# Tuning an antibody against TrbK, side chain by side chain

The target is the conjugative transfer region protein TrbK from Martelella: MALLAALGLSACVSSPDEPIVITKLVKPVLPSEARKRCAAPSALPDDRGLSEAEVTSLWGTDRLNLRTCETRRAGAVNAVDAAPETMEADHGY

The starting binder is an antibody Fv: VH: EVQLVQSGAEVKKPGESLRISCKGSGYDFTAFIISWVRQMPGKGLEWMGRIIIDISITNYSPSFQGHVTLSADKSISTAYLQWSSLKASDTAIYYCARIDFEGGLGFDSWGQGTLVTVSS VL: DIQMTQSPSSLSASVGDRVTITCRASQSIRIWLNWYQQKPGKAPKLLIYAADKLQSGVPSRFSGRLSGTDFTLTISSLQPEDFATYYCQQNYNLPYTFGQGTKVEIK

Backbone model:
């Protein structure tokens, strides 16, 4: 009868307790301008043709509004892209 | 603040070429129209033409068609008025002016003017 | 081309006077008329756009009106700084055209 068989159980060697990492999701902060809606397209008269002045003014106004709205869109995307996805929290035991 | 700053006064002879400039600052230069206006000594204002900067489309008054060329360099926010062959009758003050698409297409900001003197 | 006929060519007035300048278009231009002020040696300055709308920073003594193809600029009480030449300008169609100007002088 071998009294040396007691070493066959690899006891789970207790490691030091691992810290509990708590991950917190970060909500990006948007520029206030980025929350504004795009302007609607310019209204057109429905009972007549447009003069050169009207075409120039309405076409250009819509293009200016589109530039503004693209700036807002890009601002929102940049804010999201620059924000960290998570932050590390304290260790828990 | 919106500013249009024009190049300095020029003294030239008939047949010479000339390009004068108009530099915009304080706004998105490419989003607007630049017009050029001539004022002969003691006379009124004459519209010469315009350039829609963003798309580089030009329109000329018939009196100046084929006589002058309008252009722009978007990278330095500058519009140009150019003659290939000046005449004595080109002696005048030349203004650039910004046109906003909103607000009735008013010329709402003007350069200080460039005096061009053409004499033998 | 649209002709702009401006009247009078000149006028003399005293400080405090009501001044009216008229511009007539050779065809309908709807509301597409602007008014400019030019002082000697200076660039023009936009006063009124779209016939009757006051440009920002322009004193309320300036006003515009239209009736058909007749447009008026009114200065309700002339001030010393208002002695200048005034131009109307249509931008309804190309080519854009100016009136010949009205010089307002000290009486």
């Amino acid at each position: 009868m071998a009294l040396l068989a007691a070493l066959g159980l690899s006891a789970c060697v207790s490691s030091p307790d691992e810290p509990i990492v708590i991950t917190k999701l970060v909500k990006p902060v948007l520029p206030s301008e980025a929350r504004k809606r795009c302007a609607a397209p310019s209204a057109l008269p429905d009972d007549r043709g447009l003069s050169e002045a009207e075409v120039t003014s309405l076409w250009g106004t819509d293009r200016l509004n589109l530039r503004t709205c693209e700036t807002r869109r890009a601002g929102a995307v940049n804010a999201v892209d620059a924000a960290p996805e998570t932050m590390e929290a304290d260790h828990g035991y | 603040e919106v500013q249009l700053v024009q190049s300095g006064a020029e003294v030239k002879k008939p047949g010479e070429s000339l390009r004068i400039s108009c530099k915009g600052s304080g706004y998105d230069f490419t989003a607007f129209i630049i017009s050029w206006v001539r004022q002969m000594p003691g006379k009124g204002l004459e519209w010469m033409g315009r350039i829609i900067i963003d798309i580089s489309i030009t329109n000329y008054s018939p009196s100046f068609q084929g006589h002058v060329t309008l252009s722009a360099d978007k990278s330095i926010s500058t519009a140009y008025l150019q003659w290939s062959s000046l005449k004595a009758s080109d002696t005048a003050i030349y203004y650039c002016a910004r046109i906003d698409f909103e607000g009735g297409l008013g010329f709402d900001s003007w350069g200080q003017g460039t005096l061009v003197t053409v004499s033998s | 081309d649209i002709q702009m006929t401006q009247s009078p060519s000149s006028l003399s007035a005293s400080v405090g006077d009501r001044v009216t300048i008229t511009c007539r278009a050779s065809q309908s231009i709807r509301i597409w008329l602007n008014w400019y002020q030019q002082k000697p040696g200076k660039a023009p300055k936009l006063l009124i756009y779209a016939a009757d709308k006051l440009q920002s920073g322009v004193p309320s003594r300036f006003s515009g009106r239209l009736s058909g193809t007749d447009f008026t600029l009114t200065i309700s009480s002339l001030q010393p700084e208002d002695f200048a030449t005034y131009y109307c300008q249509q931008n309804y169609n190309l080519p854009y055209t100016f009136g010949q100007g009205t010089k307002v002088e000290i009486k």

The site is a helical stretch of TrbK from Glu52 to Arg67, plus the loop residues Arg48 and Ser51. Acidic Glu52 and Glu54 lie at one end, Trp59 and several small residues in the middle, and Arg63, Leu64 and Arg67 at the other end.

Antibody residues are marked HC (heavy chain) or LC (light chain), and unmarked residues belong to TrbK. Numbering is sequential along each chain. All structures and outcomes here come from computed models of the complex, not from measurements. Each design modifies the best one so far, called the parent.

## 1. What does HC A31I + HC I52Y + LC L94M do?

Result: a predicted gain, and this becomes the parent. In CDR-H1, HC Ala31 rested against Arg67 alone, while isoleucine also reaches Arg63 and Leu64. In CDR-H2, HC Tyr52 keeps the Trp59 contact and adds packing and a hydrogen bond with Arg63. LC Met94 lies against Glu52, as leucine did.

Elsewhere, HC Arg50 gains a hydrogen bond to Thr56 and HC Phe101 loses some packing. Better coverage of Arg63 may explain the gain, though no change is tested alone.

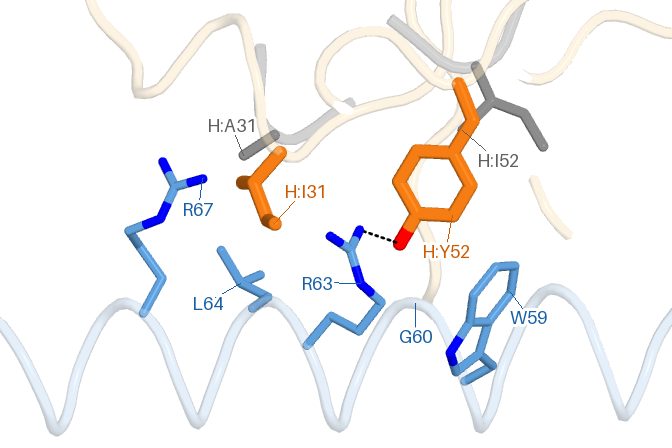
HC A31I + HC I52Y near Trp59, Arg63, Leu64 and Arg67, with old side chains gray, new ones orange and target residues blue. In every panel, a dashed line is a polar contact in that particular model; the text goes by what most predictions agree on, which may be fewer bonds.

## 2. How does HC I55M + HC F101I + LC W32T fare?

Result: a large predicted loss, with no reliable bound arrangement. In the parent, HC Ile55 meets Trp59, HC Phe101 lies over Gly60, and LC Trp32 covers Ala53, Glu54 and Ser57. Removing two broad rings plausibly leaves those small helix residues poorly covered.

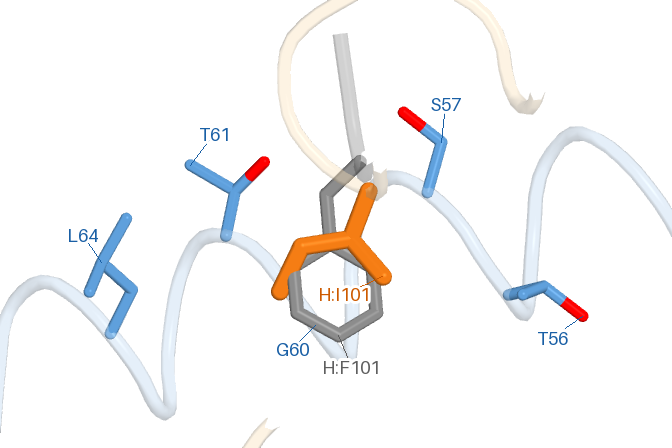
HC F101I beside Thr56, Ser57, Gly60, Thr61 and Leu64.

## 3. What about HC T30W + HC D54Y?

Result: the modelled interaction gets much weaker, and the antibody's placement becomes uncertain. Bulky aromatics replace HC Thr30, which hydrogen-bonds to Arg67, and HC Asp54, which forms salt bridges with Arg63 and Arg67. Losing a negative charge beside two arginines is a likely cost.

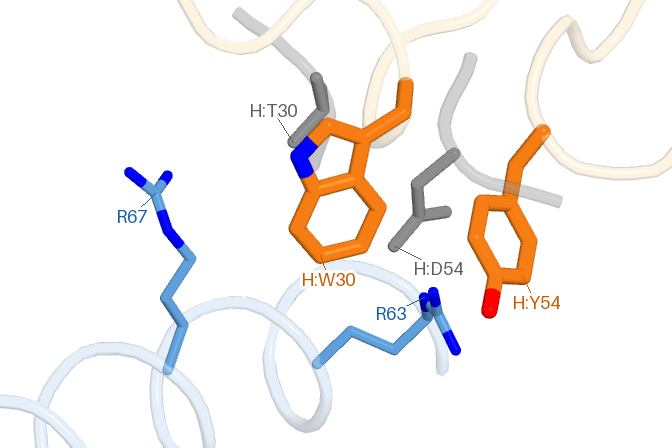
HC T30W + HC D54Y with Arg63 and Arg67.

## 4. What follows from HC L105K + LC N91R?

Result: predicted binding falls sharply, leaving no trustworthy pose. The parent's HC Leu105, in CDR-H3, sits against Ala53, Thr56 and Ser57, while LC Asn91 grazes Ala53. Long, positively charged side chains are probably hard to bury against this uncharged patch.

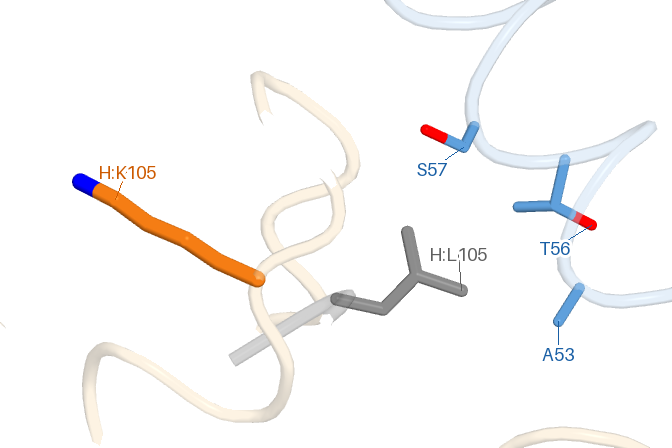
HC L105K next to Ala53, Thr56 and Ser57.

## 5. Where does HC D54Q + LC R30Y + LC W32M lead?

Result: a large predicted loss, without a dependable complex to inspect. The changes remove the charges that pair HC Asp54 with the arginines and LC Arg30 with Glu54, along with the LC Trp32 ring. Both ends of the site may lose their hold at once.

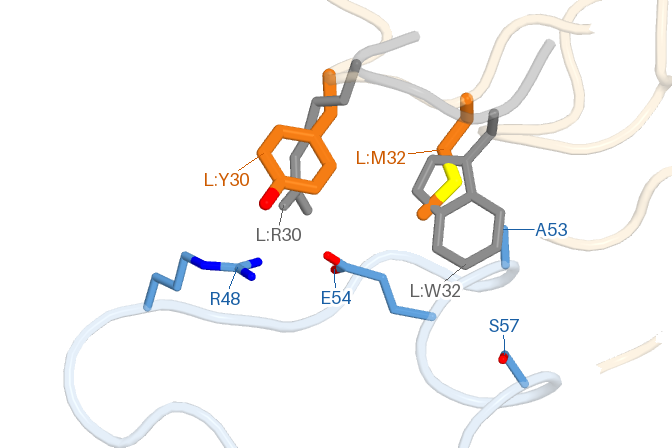
LC R30Y + LC W32M near Arg48, Ala53, Glu54 and Ser57.

## 6. What happens with HC I31V + HC D54N + LC Y96D?

Result: the modelled interaction gets weaker. HC Val31 no longer reaches Arg63, and neutral HC Asn54 only brushes it, giving up both salt bridges. HC Tyr52 also lets go of Arg63, so the damage seems to center there. LC Asp96 loses the tyrosine's faint contact with Glu52.

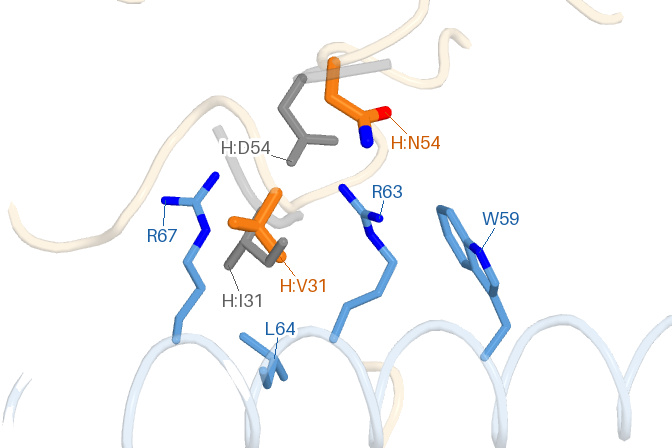
HC I31V + HC D54N with Trp59, Arg63, Leu64 and Arg67.

## 7. How does HC F32W + HC D54N compare?

Result: the predicted loss is large. HC Trp32 meets Leu64 just as phenylalanine did, while HC Asn54 again forfeits the salt bridges. The hydrogen bond from HC Thr30 to Arg67 goes too. Asparagine is close to aspartate in shape, which suggests that charge matters here.

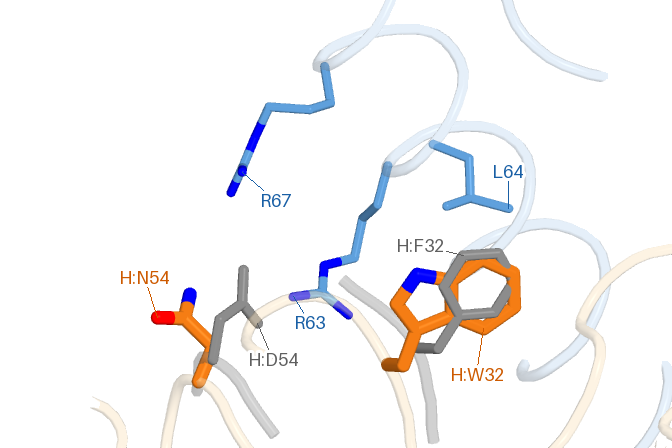
HC F32W + HC D54N beside Arg63, Leu64 and Arg67.

## 8. What comes of HC I31D + LC M94L?

Result: a predicted loss. HC Asp31 gains a salt bridge to Arg67 but drops the Arg63 contact, and HC Asp28 and HC Thr30 lose their bonds to Arg67. The new acid appears to displace that arginine's existing partners. LC Leu94 still meets Glu52.

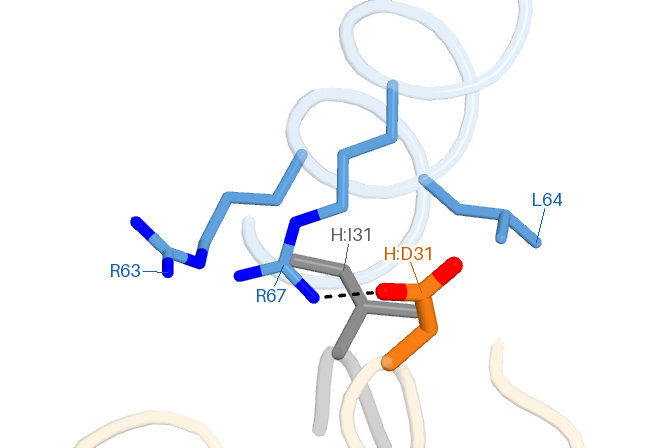
HC I31D near Arg63, Leu64 and Arg67.

## 9. What about HC I31D + LC R30S + LC M94L?

Result: modelled binding is weaker than the parent's. The same exchange of partners occurs at Arg67. In CDR-L1, LC Ser30 removes a positive charge near Arg48 but also gives up the salt bridge to Glu54. Any relief from repulsion is too little to rescue the design.

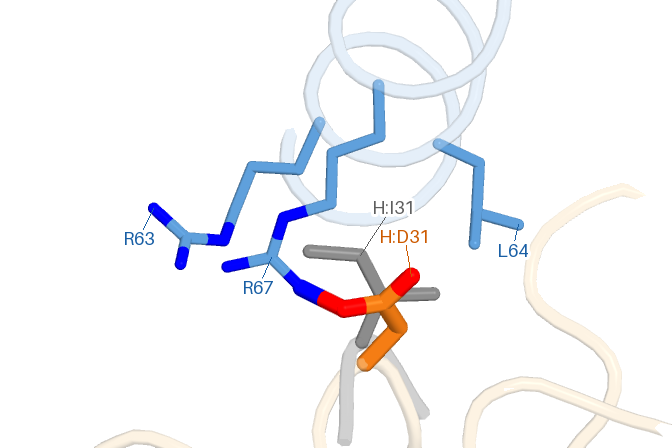
HC I31D in this design, with Arg63, Leu64 and Arg67.

## 10. How does HC T30A + LC N91V fare?

Result: the modelled interaction gets stronger, and both changes carry forward. HC Ala30 loses the hydrogen bond to Arg67, and LC Val91 only skims Ala53, as asparagine did. These contacts do not explain the gain. It may be indirect, since in CDR-H3, HC Phe101 now settles against Thr56 and HC Glu102 against Thr61.

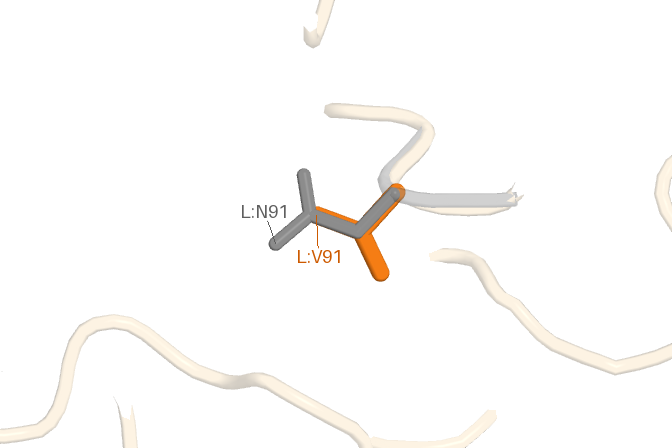
LC N91V, with no target residue close enough to draw.

## 11. What does HC Y52I + HC D54E + LC M94F do?

Result: a large predicted loss. HC Ile52 keeps Trp59 but releases Arg63. HC Glu54 pairs only with Arg63, hinting that the acid's length matters as well as its charge. LC Phe94 still touches Glu52 but lacks the backbone hydrogen bond that methionine makes in this parent. A salt bridge gained between HC Arg50 and Glu52 does not compensate.

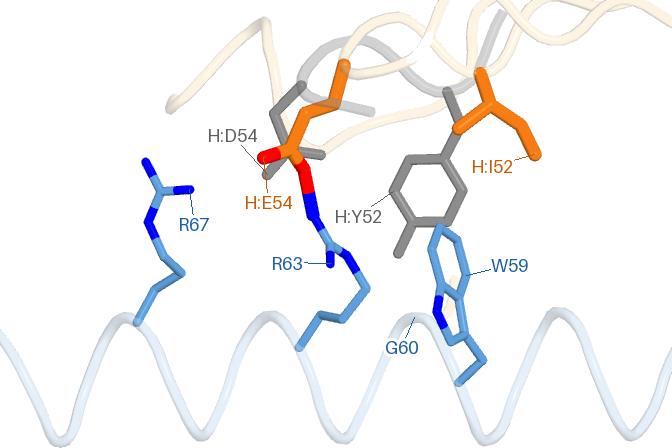
HC Y52I + HC D54E among Trp59, Gly60, Arg63 and Arg67.

## 12. What follows from HC Y52W + LC V91I?

Result: predicted binding is essentially unchanged, so the parent stays. HC Trp52 keeps Trp59 and exchanges the Arg63 contacts for packing against Thr56 and Gly60, apparently an even trade. LC Ile91 remains at the fringe of Ala53.

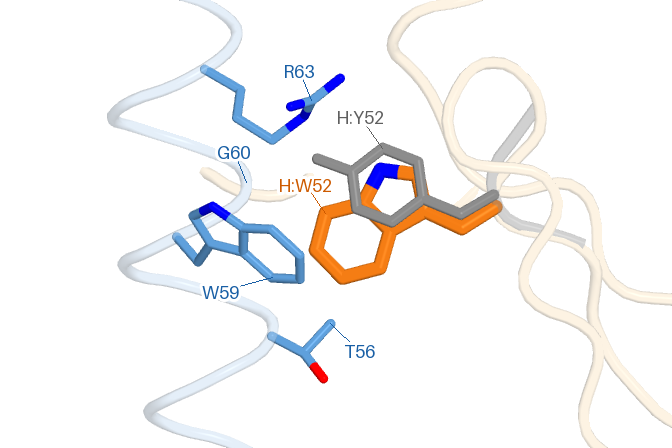
HC Y52W with Thr56, Trp59, Gly60 and Arg63.

## 13. Where does HC I33T + HC I57L + HC E102P lead?

Result: the modelled interaction weakens. HC Thr33 loses a light touch on Thr56, and HC position 57 has no lasting contact before or after. HC Pro102 replaces packing against Thr61 with glancing contacts. Proline may reshape CDR-H3, but CDR-H2 suffers too, losing hydrogen bonds to Thr56 and Arg63 and the contact between HC Ile55 and Trp59.

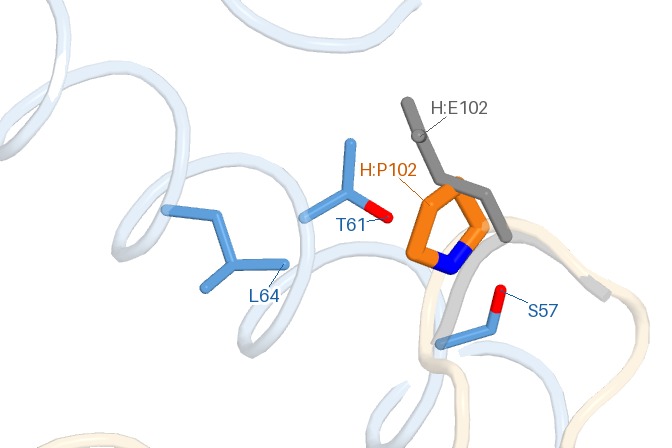
HC E102P near Ser57, Thr61 and Leu64.

## 14. What happens with HC I31G + LC Y92D?

Result: a predicted gain, making this the new parent. HC Gly31 retains only faint contact with Leu64 and Arg67. In CDR-L3, LC Asp92 loses the ring's contact with Ser51 but keeps the backbone-to-backbone hydrogen bond with Ala53.

HC Phe101 adds packing against Ser57, while HC Tyr52 loses its hydrogen bond to Arg63. With more lost than added, the contacts do not account for the improvement.

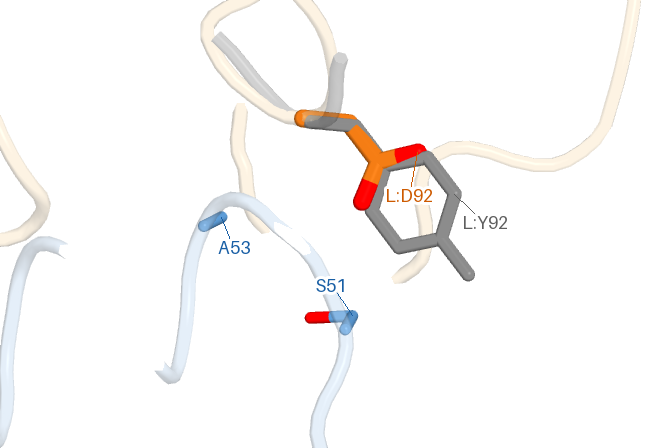
LC Y92D beside Ser51 and Ala53.

## 15. How does HC F32P + HC L105N compare?

Result: predicted binding drops. HC Pro32 hardly reaches Leu64, which phenylalanine covered. HC Asn105 stays against Thr56 and Ser57 and swaps packing on Ala53 for a hydrogen bond to its backbone. Hydrogen bonds also appear elsewhere, to Arg63 and Glu52, but they seem not to repay the lost nonpolar contact.

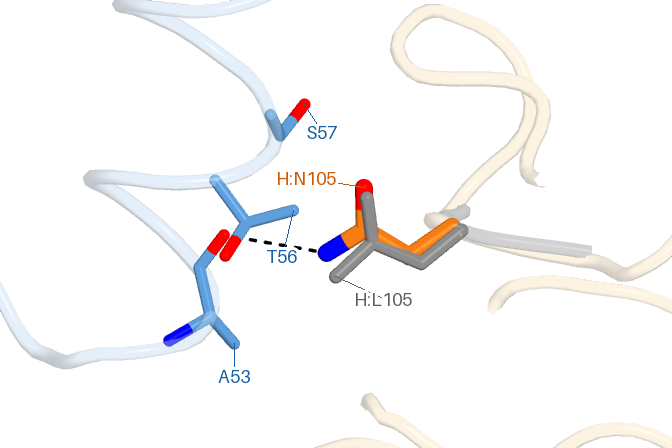
HC L105N with Ala53, Thr56 and Ser57.

## 16. What comes of HC F101M + HC L105P?

Result: the modelled interaction gets far weaker, and no convincing pose emerges. In the parent, these two CDR-H3 residues together cover Ala53, Thr56, Ser57 and Gly60. Replacing the ring with a flexible chain while constraining the backbone with proline probably disrupts that fit.

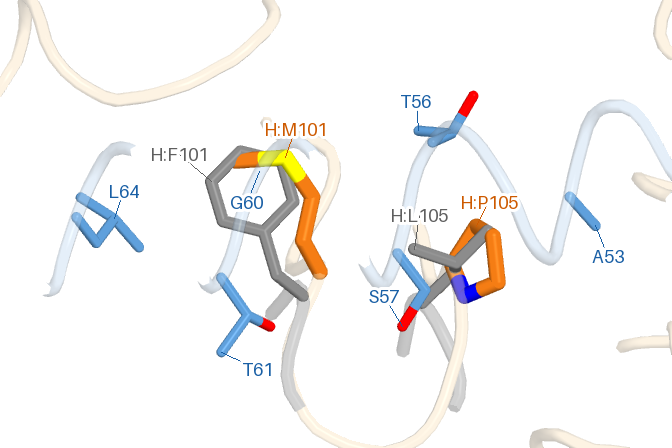
HC F101M + HC L105P near Ala53, Thr56, Ser57 and Gly60.

## 17. What does HC F32Y + HC D54Y + LC M94I do?

Result: a large predicted loss. HC Tyr32 preserves the Leu64 contact, but HC Tyr54 merely leans on Arg67 where aspartate paired with both arginines. LC Ile94 loses the backbone hydrogen bond and most contact with Glu52. The missing salt bridges are again a likely cause.

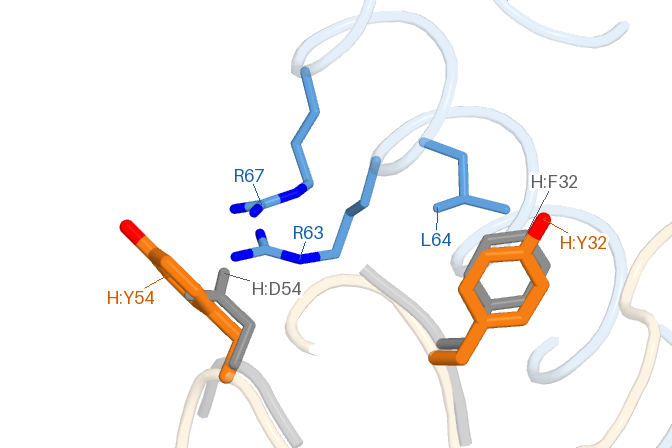
HC F32Y + HC D54Y beside Arg63, Leu64 and Arg67.

## The resulting antibody

Design 14 is the best overall, with a confidently modelled interface and a large predicted gain over the start. It carries HC T30A + HC A31G + HC I52Y + LC N91V + LC Y92D + LC L94M.

Its sequence: VH: EVQLVQSGAEVKKPGESLRISCKGSGYDFAGFIISWVRQMPGKGLEWMGRIYIDISITNYSPSFQGHVTLSADKSISTAYLQWSSLKASDTAIYYCARIDFEGGLGFDSWGQGTLVTVSS VL: DIQMTQSPSSLSASVGDRVTITCRASQSIRIWLNWYQQKPGKAPKLLIYAADKLQSGVPSRFSGRLSGTDFTLTISSLQPEDFATYYCQQVDNMPYTFGQGTKVEIK

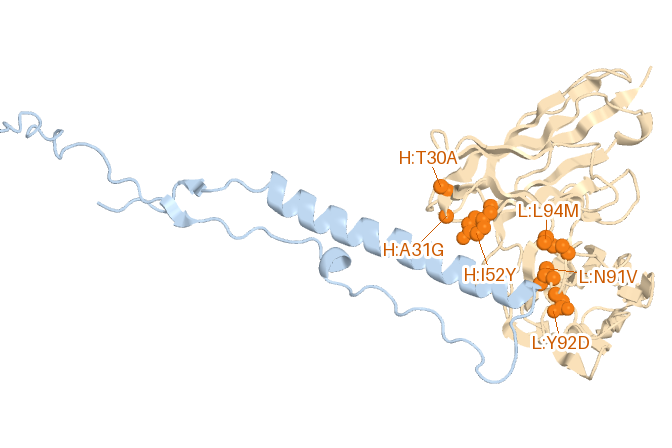
The whole final complex, with TrbK pale blue, the antibody pale orange and side chains that differ from the start as orange spheres.

## What TrbK wants from a binder

At the basic end of the site, the predictions favor aspartate at HC 54, bridging Arg63 and Arg67, supported by HC Asp28. Every design that replaces it loses predicted binding, even with glutamate, although other changes always come along.

In the middle, they favor aromatic and nonpolar cover: HC Phe101, HC Leu105 and LC Trp32 over the small helix residues, and HC Phe32 on Leu64. Trp59 is met by HC Ile55 and by tyrosine, or apparently tryptophan, at HC 52.

At the acidic end, the best model pairs LC Arg30 with Glu54 and uses backbone hydrogen bonds between LC Asp92 and Ala53 and between LC Met94 and Glu52. Small side chains suffice at HC 30 and HC 31.

The predictions argue against designs that add a competing acid at HC 31, put polar residues at HC 105, strip the central rings or introduce proline into the contact loops. These patterns come from combined changes, so each is an inference about the individual position.